The target was a helix-hairpin-helix domain-containing protein from Prolixibacteraceae, possibly a single domain of it: MEAKGDDLTKLTGVGPKLAEILVEGGFTSYAEIAAASAEAIQKVLESAGSRYASKDPAPWIEEAKGLA

The starting binder was a nanobody (VHH): QVQLVESGGGSVQAGGSLRLSCAASGVTSSINNYGWFRQAPGKQREFVAAISIKFGITYYADSVKGRFTITRDNAKNTMYLQMDSLKPEDTAVYYCNARVLLSGGRIYNYWGQGTQVTVSS

Folding the sequences together gives this model.
């Protein structure tokens, strides 16, 4: 039984792998991303690897506020 | 799969406290995150708090920061929401949520039945 969740790949620059990283970090909906600090998201990105640590989460937070 | 049962809701005066519990059963090893959402009459369901199992990080909506605390008892597959300094605007049905990550960033959501919280002025 599949209950649809938010599709994080709709955020600019978020592909399937980055979406998985965000979900594993606890950011599983637009509402959660919209409520997050950039620092909290950056900690999850840093934990996923150096390739993700340079990403700027601020645009995602603003986009998520409009999608929540 | 996963079954969620909320408890601990009720009525309280403004300034009071309640503690909600969410007991998970079934294939609980597949759960990536727990969360609490709430829905007041005539409003959209809104995020309240979440906890990441993998990273142990907690998140809160701005409206509840400093007043609500989400915790998890690893041994019991149970999550709690401690709600302090309650306000009438916290009145809502509170839903426990569990999320299972699928490939490609897709998520299954499991929801409890909801528990009513009513805060009187």
């Amino acid at each position: 039984m599949e209950a649809k969740g938010d599709d994080l790949t709709k955020l600019t620059g978020v592909g399937p792998k980055l979406a998985e990283i965000l979900v594993e970090g606890g950011f599983t909906s637009y509402a959660e991303i919209a409520a997050a600090s950039a620092e909290a998201i950056q900690k999850v990105l840093e934990s996923a690897g150096s390739r993700y640590a340079s990403k700027d989460p601020a645009p995602w937070i603003e986009e998520a506020k409009g999608l929540a | 799969q996963v079954q969620l049962v909320e408890s601990g809701g009720g009525s309280v005066q403004a300034g009071g406290s309640l503690r909600l519990s969410c007991a998970a059963s079934g294939v609980t090893s597949s759960i990536n995150n727990y969360g609490w959402f709430r829905q007041a009459p005539g409003k959209q369901r809104e995020f309240v708090a979440a906890i990441s199992i993998k990273f142990g990080i907690t998140y809160y909506a701005d409206s509840v920061k400093g007043r609500f605390t989400i915790t998890r008892d690893n041994a019991k597959n149970t999550m709690y929401l401690q709600m302090d300094s309650l306000k009438p605007e916290d009145t809502a049905v509170y839903y426990c949520n569990a999320r299972v990550l699928l490939s490609g960033g897709r998520i299954y959501n499991y929801w409890g039945q909801g528990t009513q919280v009513t805060v009187s002025s």

Numbering runs sequentially along each chain, not by an antibody scheme. The site took in the target's N-terminal stretch, M1 to D7, a helix bearing E20, V23, E24 and G25, the G26 to T28 loop, and further helical surface at E32 and from A40 to A48. The starting nanobody had no reliable pose. All structures here were modelled, so every effect on binding is a prediction and none a measurement.

## Variant 1: two CDR3 glycines

G104N/G105T was predicted to bind better and became the template. A defined pose emerged, with binder N104 against target E20 and T105 forming a backbone hydrogen bond with target G5. Replacing consecutive glycines may have restrained the loop while adding contact surface, though neither substitution was tested alone.

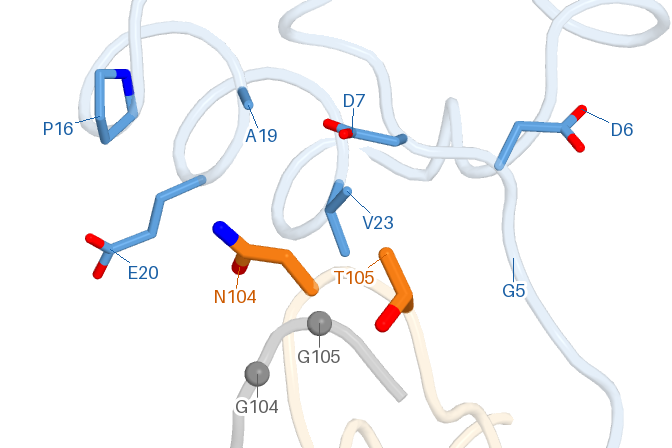
G104N/G105T near target G5 and E20, with the old binder laid onto the new pose (old side chains gray, new ones orange, target residues blue). Only one of the repeated predictions is pictured each time, with dashes for its possible hydrogen bonds; the discussion ignores those that don't recur across predictions.

## Variant 2: positions 52, 106 and 107

Computed binding went up with S52I/R106L/I107V, which was carried forward. Binder I52 stayed against target G25 but lost serine's hydrogen bond to the E24 backbone. L106 gave up a salt bridge to target E2, and V107 kept target T28 while losing a backbone bond to A3. Elsewhere, T105 moved from target G5 to D7, and Y110 reached target M1. With those polar bonds gone, the contacts did not readily explain the gain.

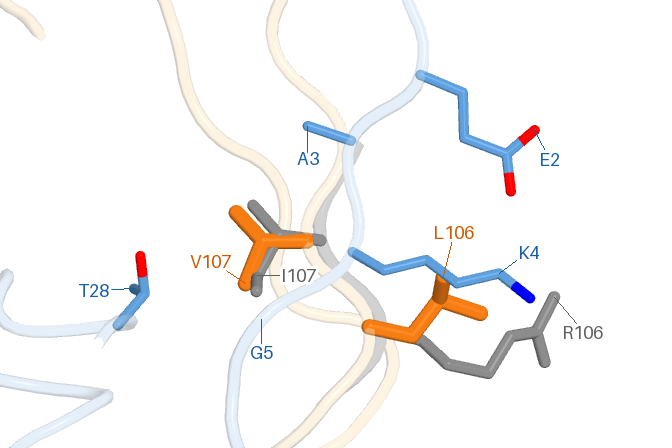
R106L/I107V beside target E2 to G5 and T28.

## Variant 3: two prolines

K54P/V107P scored below the template. Binder K54 had formed a salt bridge with target E24, which proline only grazed. P107 retained target T28 and added K4 and G5, including a backbone bond to K4. The lost charge pair, or proline's backbone constraints, may have outweighed those additions.

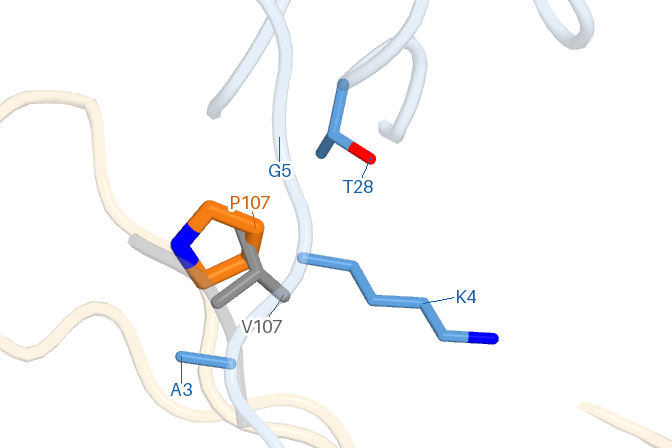
V107P with target A3, K4, G5 and T28.

## Variant 4: positions 59, 101 and 109

The modelled interaction got much weaker with Y59F/L101I/N109H, and the pose shifted. Binder Y59 had hydrogen-bonded to the target G25 backbone; phenylalanine, lacking the hydroxyl, kept F27 but moved toward E32, A35 and A36. Binder I101, K54 and F55 all lost their hold on target E24, although H109 gained a backbone bond to target E2. The hydroxyl may have helped set the pose, but its role was not isolated.

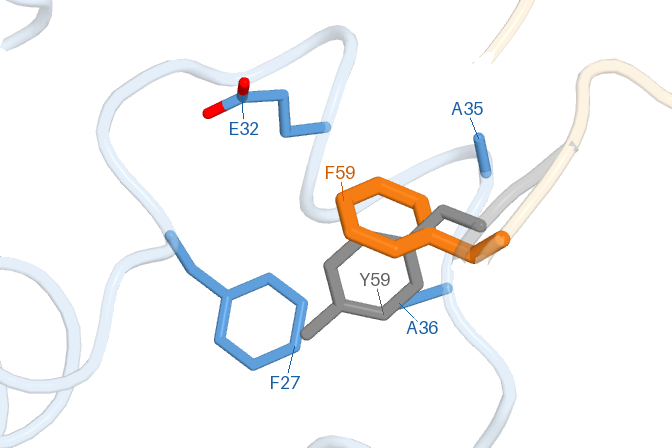
Y59F near target F27, E32, A35 and A36, with the old binder laid onto the new pose.

## Variant 5: two reversions

N104G/V107I was predicted to be deleterious. Glycine gave up asparagine's packing against target E20, and neighbouring T105 moved from target D7 to A19 and V23. I107 kept target T28 and added a backbone bond to K4. A looser loop around binder position 104 was a plausible cause.

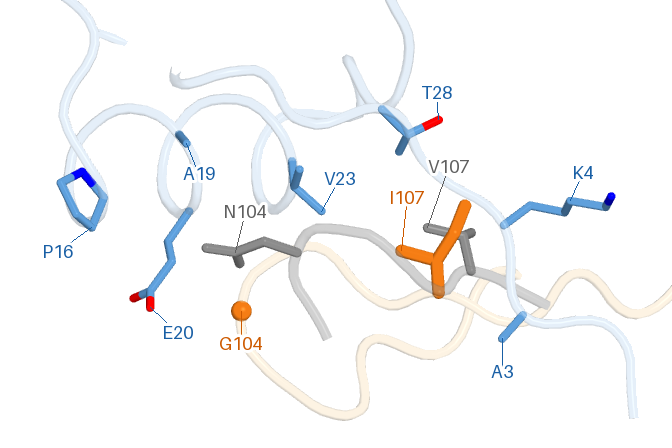
N104G/V107I with target K4, E20, V23 and T28.

## Variant 6: positions 54, 108 and 109

K54M/Y108N/N109H was predicted to bind far worse, and no dependable pose remained. Methionine could not reproduce the K54 salt bridge to target E24, which may have mattered. Binder Y108 and N109 had only skimmed the target's N-terminus, but their replacements could not be excluded as causes.

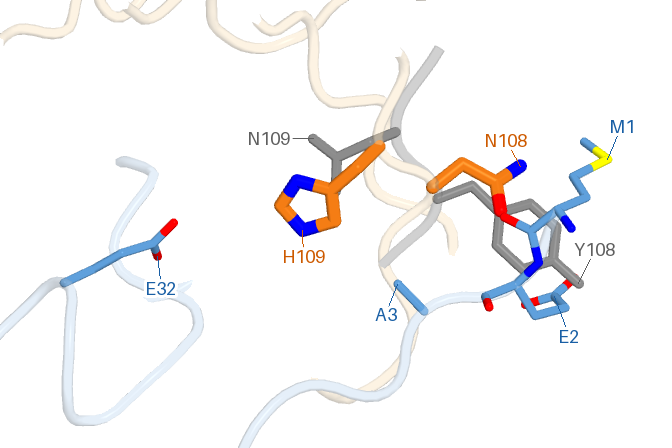
Y108N/N109H with target M1, E2, A3 and E32.

## Variant 7: three smaller side chains

Computed binding fell sharply with I52S/N104G/Y108A. Binder S52 recovered its hydrogen bond to the target E24 backbone, and A108 settled against target M1. However, position 52 no longer packed against target G25, G104 scarcely reached target E20, and L101 came away from target V23 and E24. Reduced packing along this helix seemed the likeliest explanation.

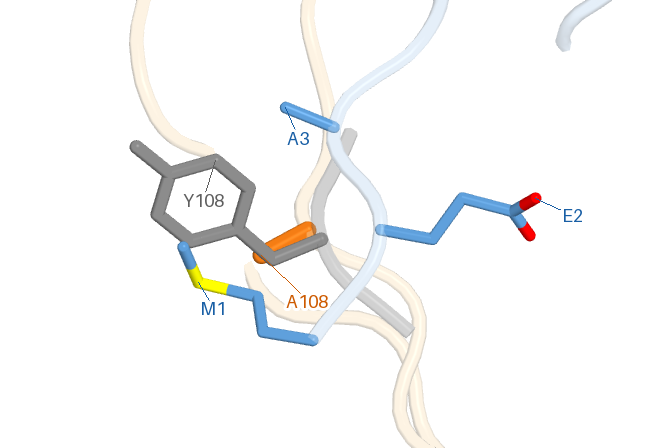
Y108A beside target M1, E2 and A3.

## Variant 8: positions 99 and 105

R99K/T105Q was predicted to be neutral, so the template stayed. Lysine preserved the salt bridge to target E32, while packing against G26 and T28 replaced arginine's hydrogen bond to the G26 backbone. Q105 touched target D6 as well as D7. Target E39 gained a salt bridge with binder K65 but also approached the like-charged binder D62. Keeping the positive charge at 99 probably made the exchange tolerable.

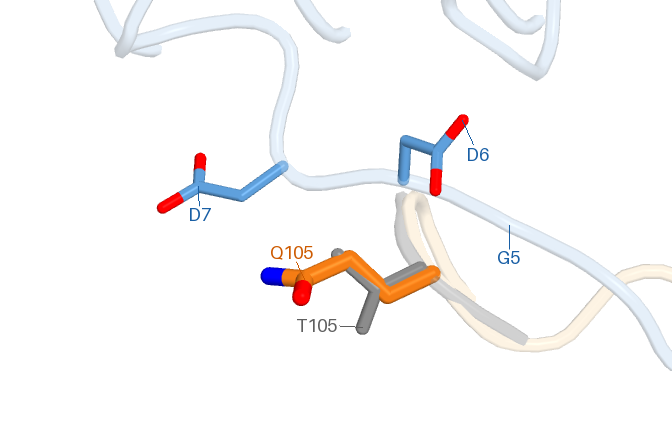
T105Q beside target G5, D6 and D7.

## Variant 9: along CDR3

R99H/L106Q/N109Y scored far below the template. Histidine, shorter than arginine and mostly uncharged, made neither the salt bridge to target E32 nor the bond to G26. Binder Q106 remained peripheral, while Y109 gained a backbone bond to target E2 and packing against E2 and K4. The losses at 99 probably dominated.

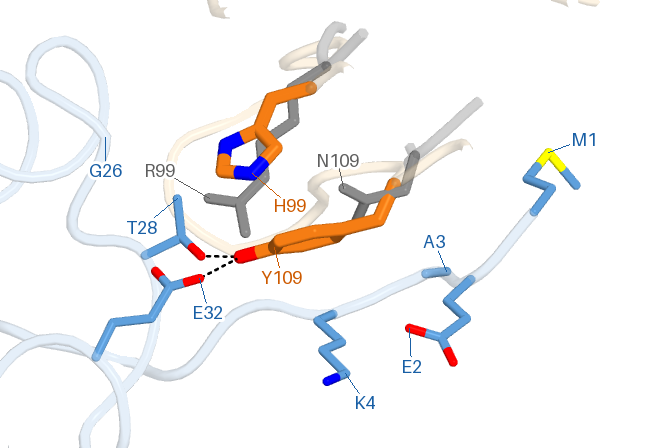
R99H/N109Y with target E2, K4, G26 and E32.

## Variant 10: positions 55, 106 and 107

F55L/L106S/V107L was predicted to be strongly deleterious. The binder's F55 ring had lain across target E24, G25, V44, S47 and A48, a patch that leucine only brushed. S106 made little contact, L107 added a backbone bond to target A3, and Y110 lost target M1. A broad ring probably suited the surface left open by the target's small glycine, serine and alanine better than a branched chain did.

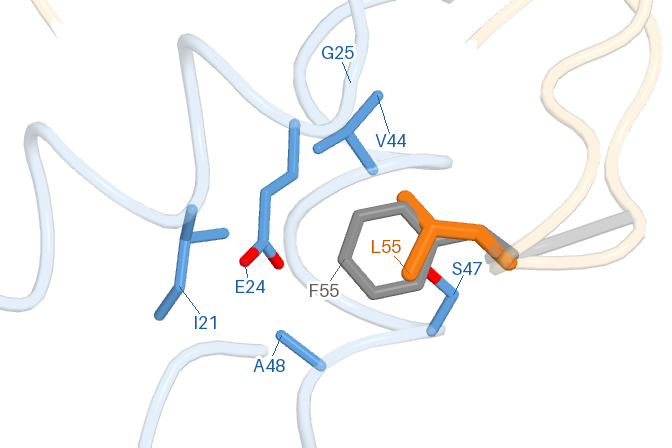
F55L among target E24, G25, V44, S47 and A48.

## Variant 11: positions 55 and 106

With F55I/L106N, the modelled interaction got weaker. Isoleucine retained only a glancing contact with target S47, while N106, like leucine before it, hardly engaged target A3 and K4. New packing by binder N32 and V107 apparently did not compensate, again suggesting a need for an aromatic ring at 55.

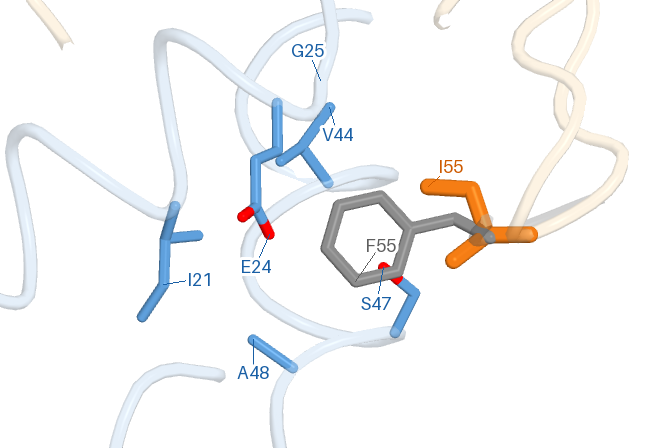
F55I with target E24, G25, V44, S47 and A48.

## Variant 12: positions 55 and 108

F55W/Y108A was predicted to be beneficial and became the template. Tryptophan covered phenylalanine's patch and extended to target I21, while A108 packed against target M1, which tyrosine had only grazed. Binder N32, T105 and L106 gained packing against target E24, D6 and A3 respectively, though K54 lost its packing against target E24. The larger ring, a closer fit at the target's N-terminus, or both could have helped.

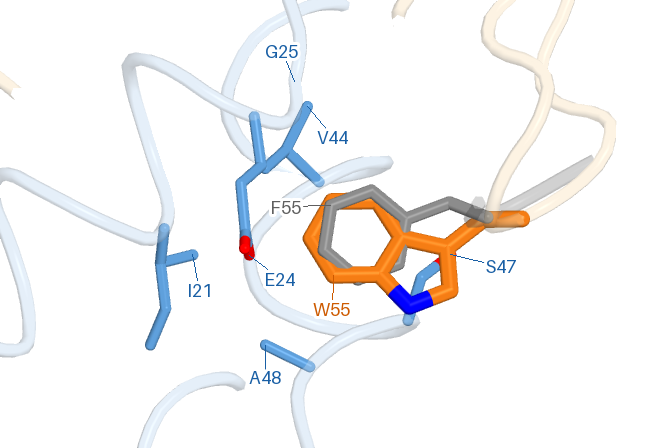
F55W among target I21, E24, G25, V44, S47 and A48.

## Variant 13: positions 52, 55 and 108

Computed binding dropped steeply with I52D/W55Y/A108N. D52 still lay against target G25, Y55 kept the aromatic patch apart from target I21, and N108 moved from target M1 to E2. Hydrogen bonds from binder N32 and T58 to target E24 and K43 disappeared, although T105 regained one to target G5. Placing a carboxylate at 52, near the acidic target E24, was a plausible liability.

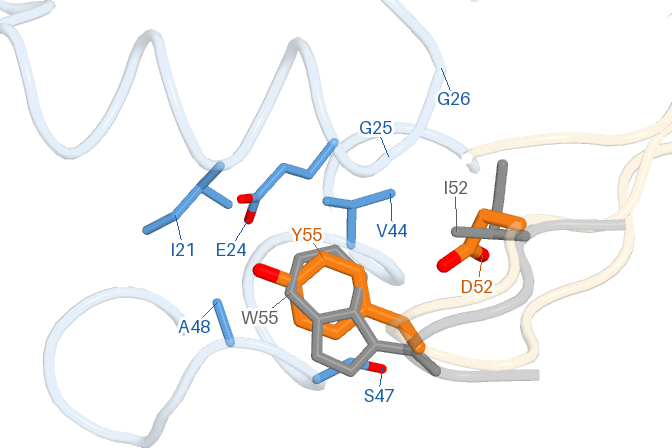
I52D/W55Y with target I21, E24, G25 and V44.

## Variant 14: positions 99 and 106

R99L/L106D was predicted to bind much worse, and the binder could no longer be placed reliably. Leucine could supply neither of arginine's polar links to target G26 and E32, and aspartate put a charge where L106 had rested against target A3 and K4. The result fitted a requirement for positive charge at 99 without isolating it.

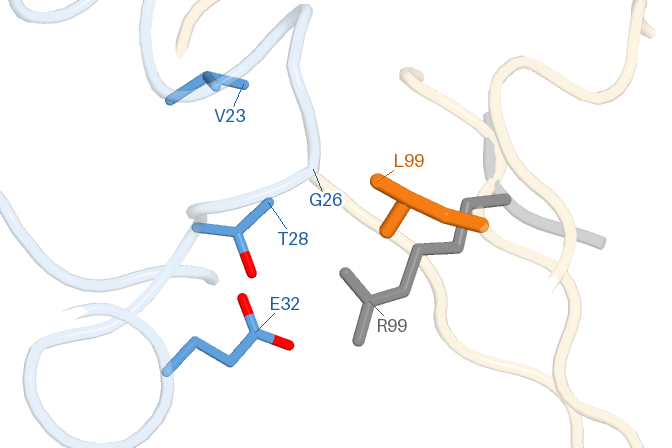
R99L with target V23, G26, T28 and E32.

## Variant 15: positions 32, 101 and 105

The modelled interaction weakened greatly with N32A/L101S/T105I. Alanine removed the hydrogen bond from binder N32 to the target E24 backbone, and serine lost leucine's packing against target V23 and E24. I105 left target D6 and D7 for marginal contacts nearby. All three positions lost contacts, so any could have contributed.

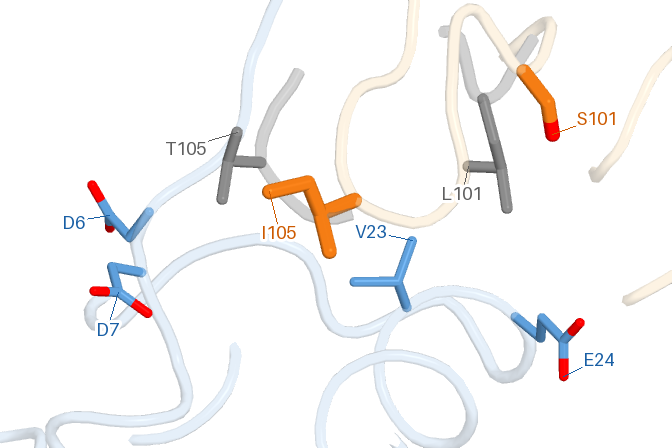
L101S/T105I with target D6, D7, V23 and E24.

## Variant 16: CDR1 and position 55

S29D/N33D/W55Y scored above the template and replaced it. Binder D29 made no persistent contact, and D33 only just reached target G26. Y55 gave up target I21 but held the rest of the patch, and K54 regained its packing against target E24. These contacts did not clearly explain the gain. Tyrosine was evidently acceptable here, which pointed toward I52D or A108N as the problem in variant 13.

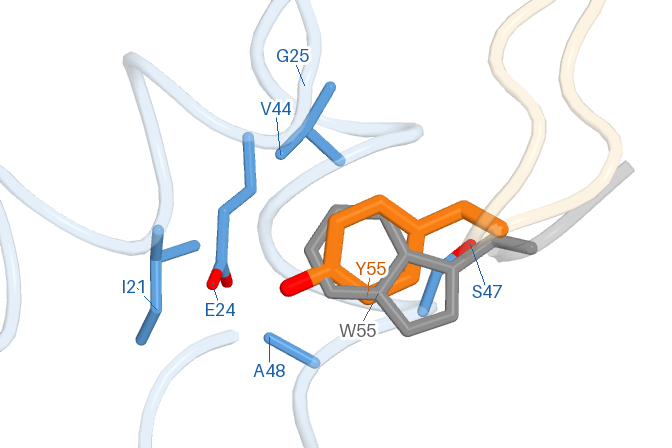
W55Y among target I21, E24, G25, V44, S47 and A48.

## Variant 17: positions 55 and 99

Y55L/R99E was predicted to be severely deleterious and left no credible pose. Binder R99 had hydrogen-bonded to target G26 and T28 and paired with E32, which glutamate would be expected to repel. Leucine also removed the ring at 55, so two likely anchors went together.

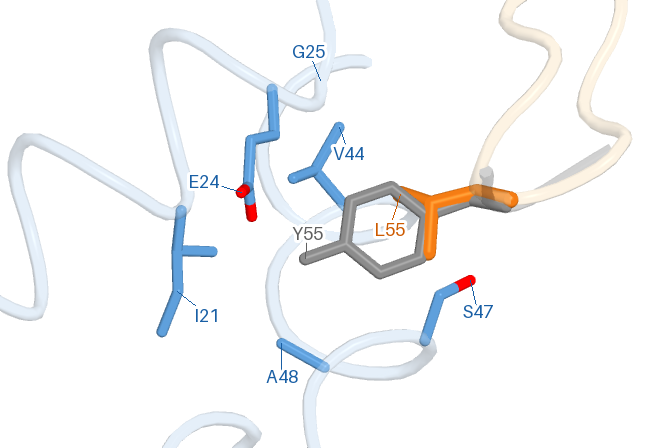
Y55L near target E24, G25, V44 and S47, with the variant laid onto the earlier design's pose.

## Variant 18: positions 58 and 110

Computed binding went down markedly with T58G/Y110E. The binder's backbone hydrogen bond from position 58 to target K43 was lost, perhaps because glycine loosened that segment. E110 still touched target M1, but a carboxylate was probably a poorer partner for methionine than an aromatic ring.

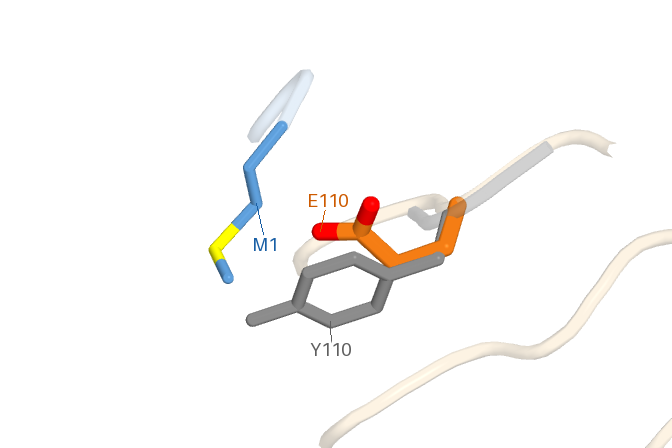
Y110E beside target M1.

## Variant 19: positions 106 and 109

L106Y/N109D was predicted to bind worse. Tyrosine kept target A3 but lost K4, while D109 preserved the backbone bond to target E2. Reduced packing, or repulsion between the new aspartate and that glutamate, could have been responsible.

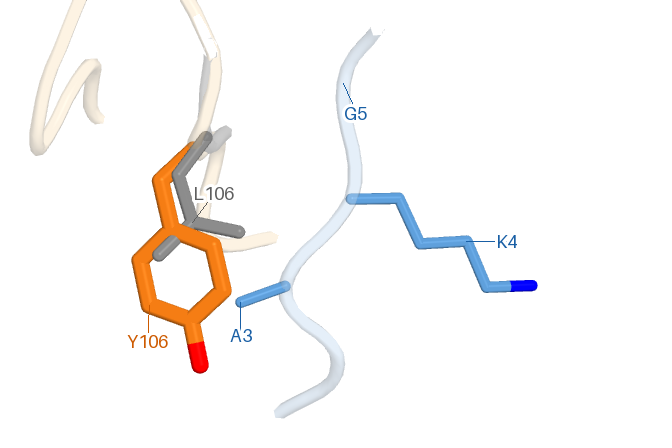
L106Y beside target A3, K4 and G5.

## The resulting design

Variant 16 was the best overall and was predicted to bind far better than the start. It carried S29D/N33D/S52I/F55Y/G104N/G105T/R106L/I107V/Y108A.

Its sequence was: QVQLVESGGGSVQAGGSLRLSCAASGVTDSINDYGWFRQAPGKQREFVAAIIIKYGITYYADSVKGRFTITRDNAKNTMYLQMDSLKPEDTAVYYCNARVLLSNTLVANYWGQGTQVTVSS

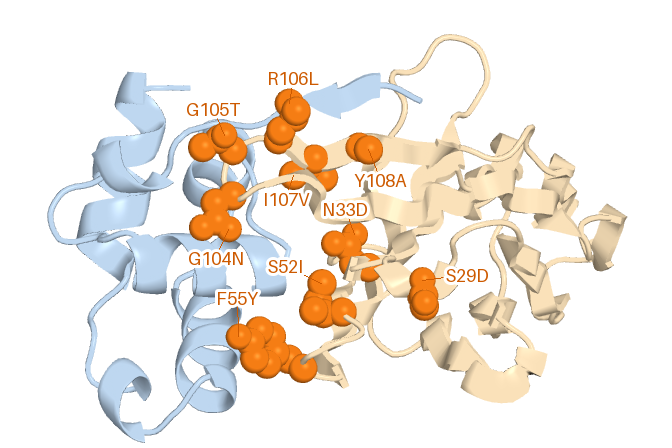
The final complex, with the target pale blue, the binder pale orange and side chains that differ from the start as orange spheres.

The predictions favored a binder that gripped the target around E24 to G26. In CDR2, that meant an aromatic residue at 55 spanning target G25 and V44 to A48, a nonpolar isoleucine at 52 and a lysine at 54 paired with target E24. Binder N32 and Y59 supplied hydrogen bonds to the target backbone at E24 and G25, while I57 and T58 held target K43.

In CDR3, they favored a long, positive side chain at 99 facing target E32, leucine at 101 against target V23 and E24, and asparagine and threonine in place of the glycines at 104 and 105. Modest nonpolar residues at 106 to 108, followed by N109 and Y110, fitted along the target's N-terminus.

The changes to avoid, all inferred from combined substitutions, were an aliphatic residue at 55, loss of positive charge at 54 or 99, trimming the side chains at 32, 58, 59 or 101, and acids at 52, 106, 109 or 110. Extra backbone bonds to the target's N-terminal strand did not rescue predicted binding when the central contacts were lost.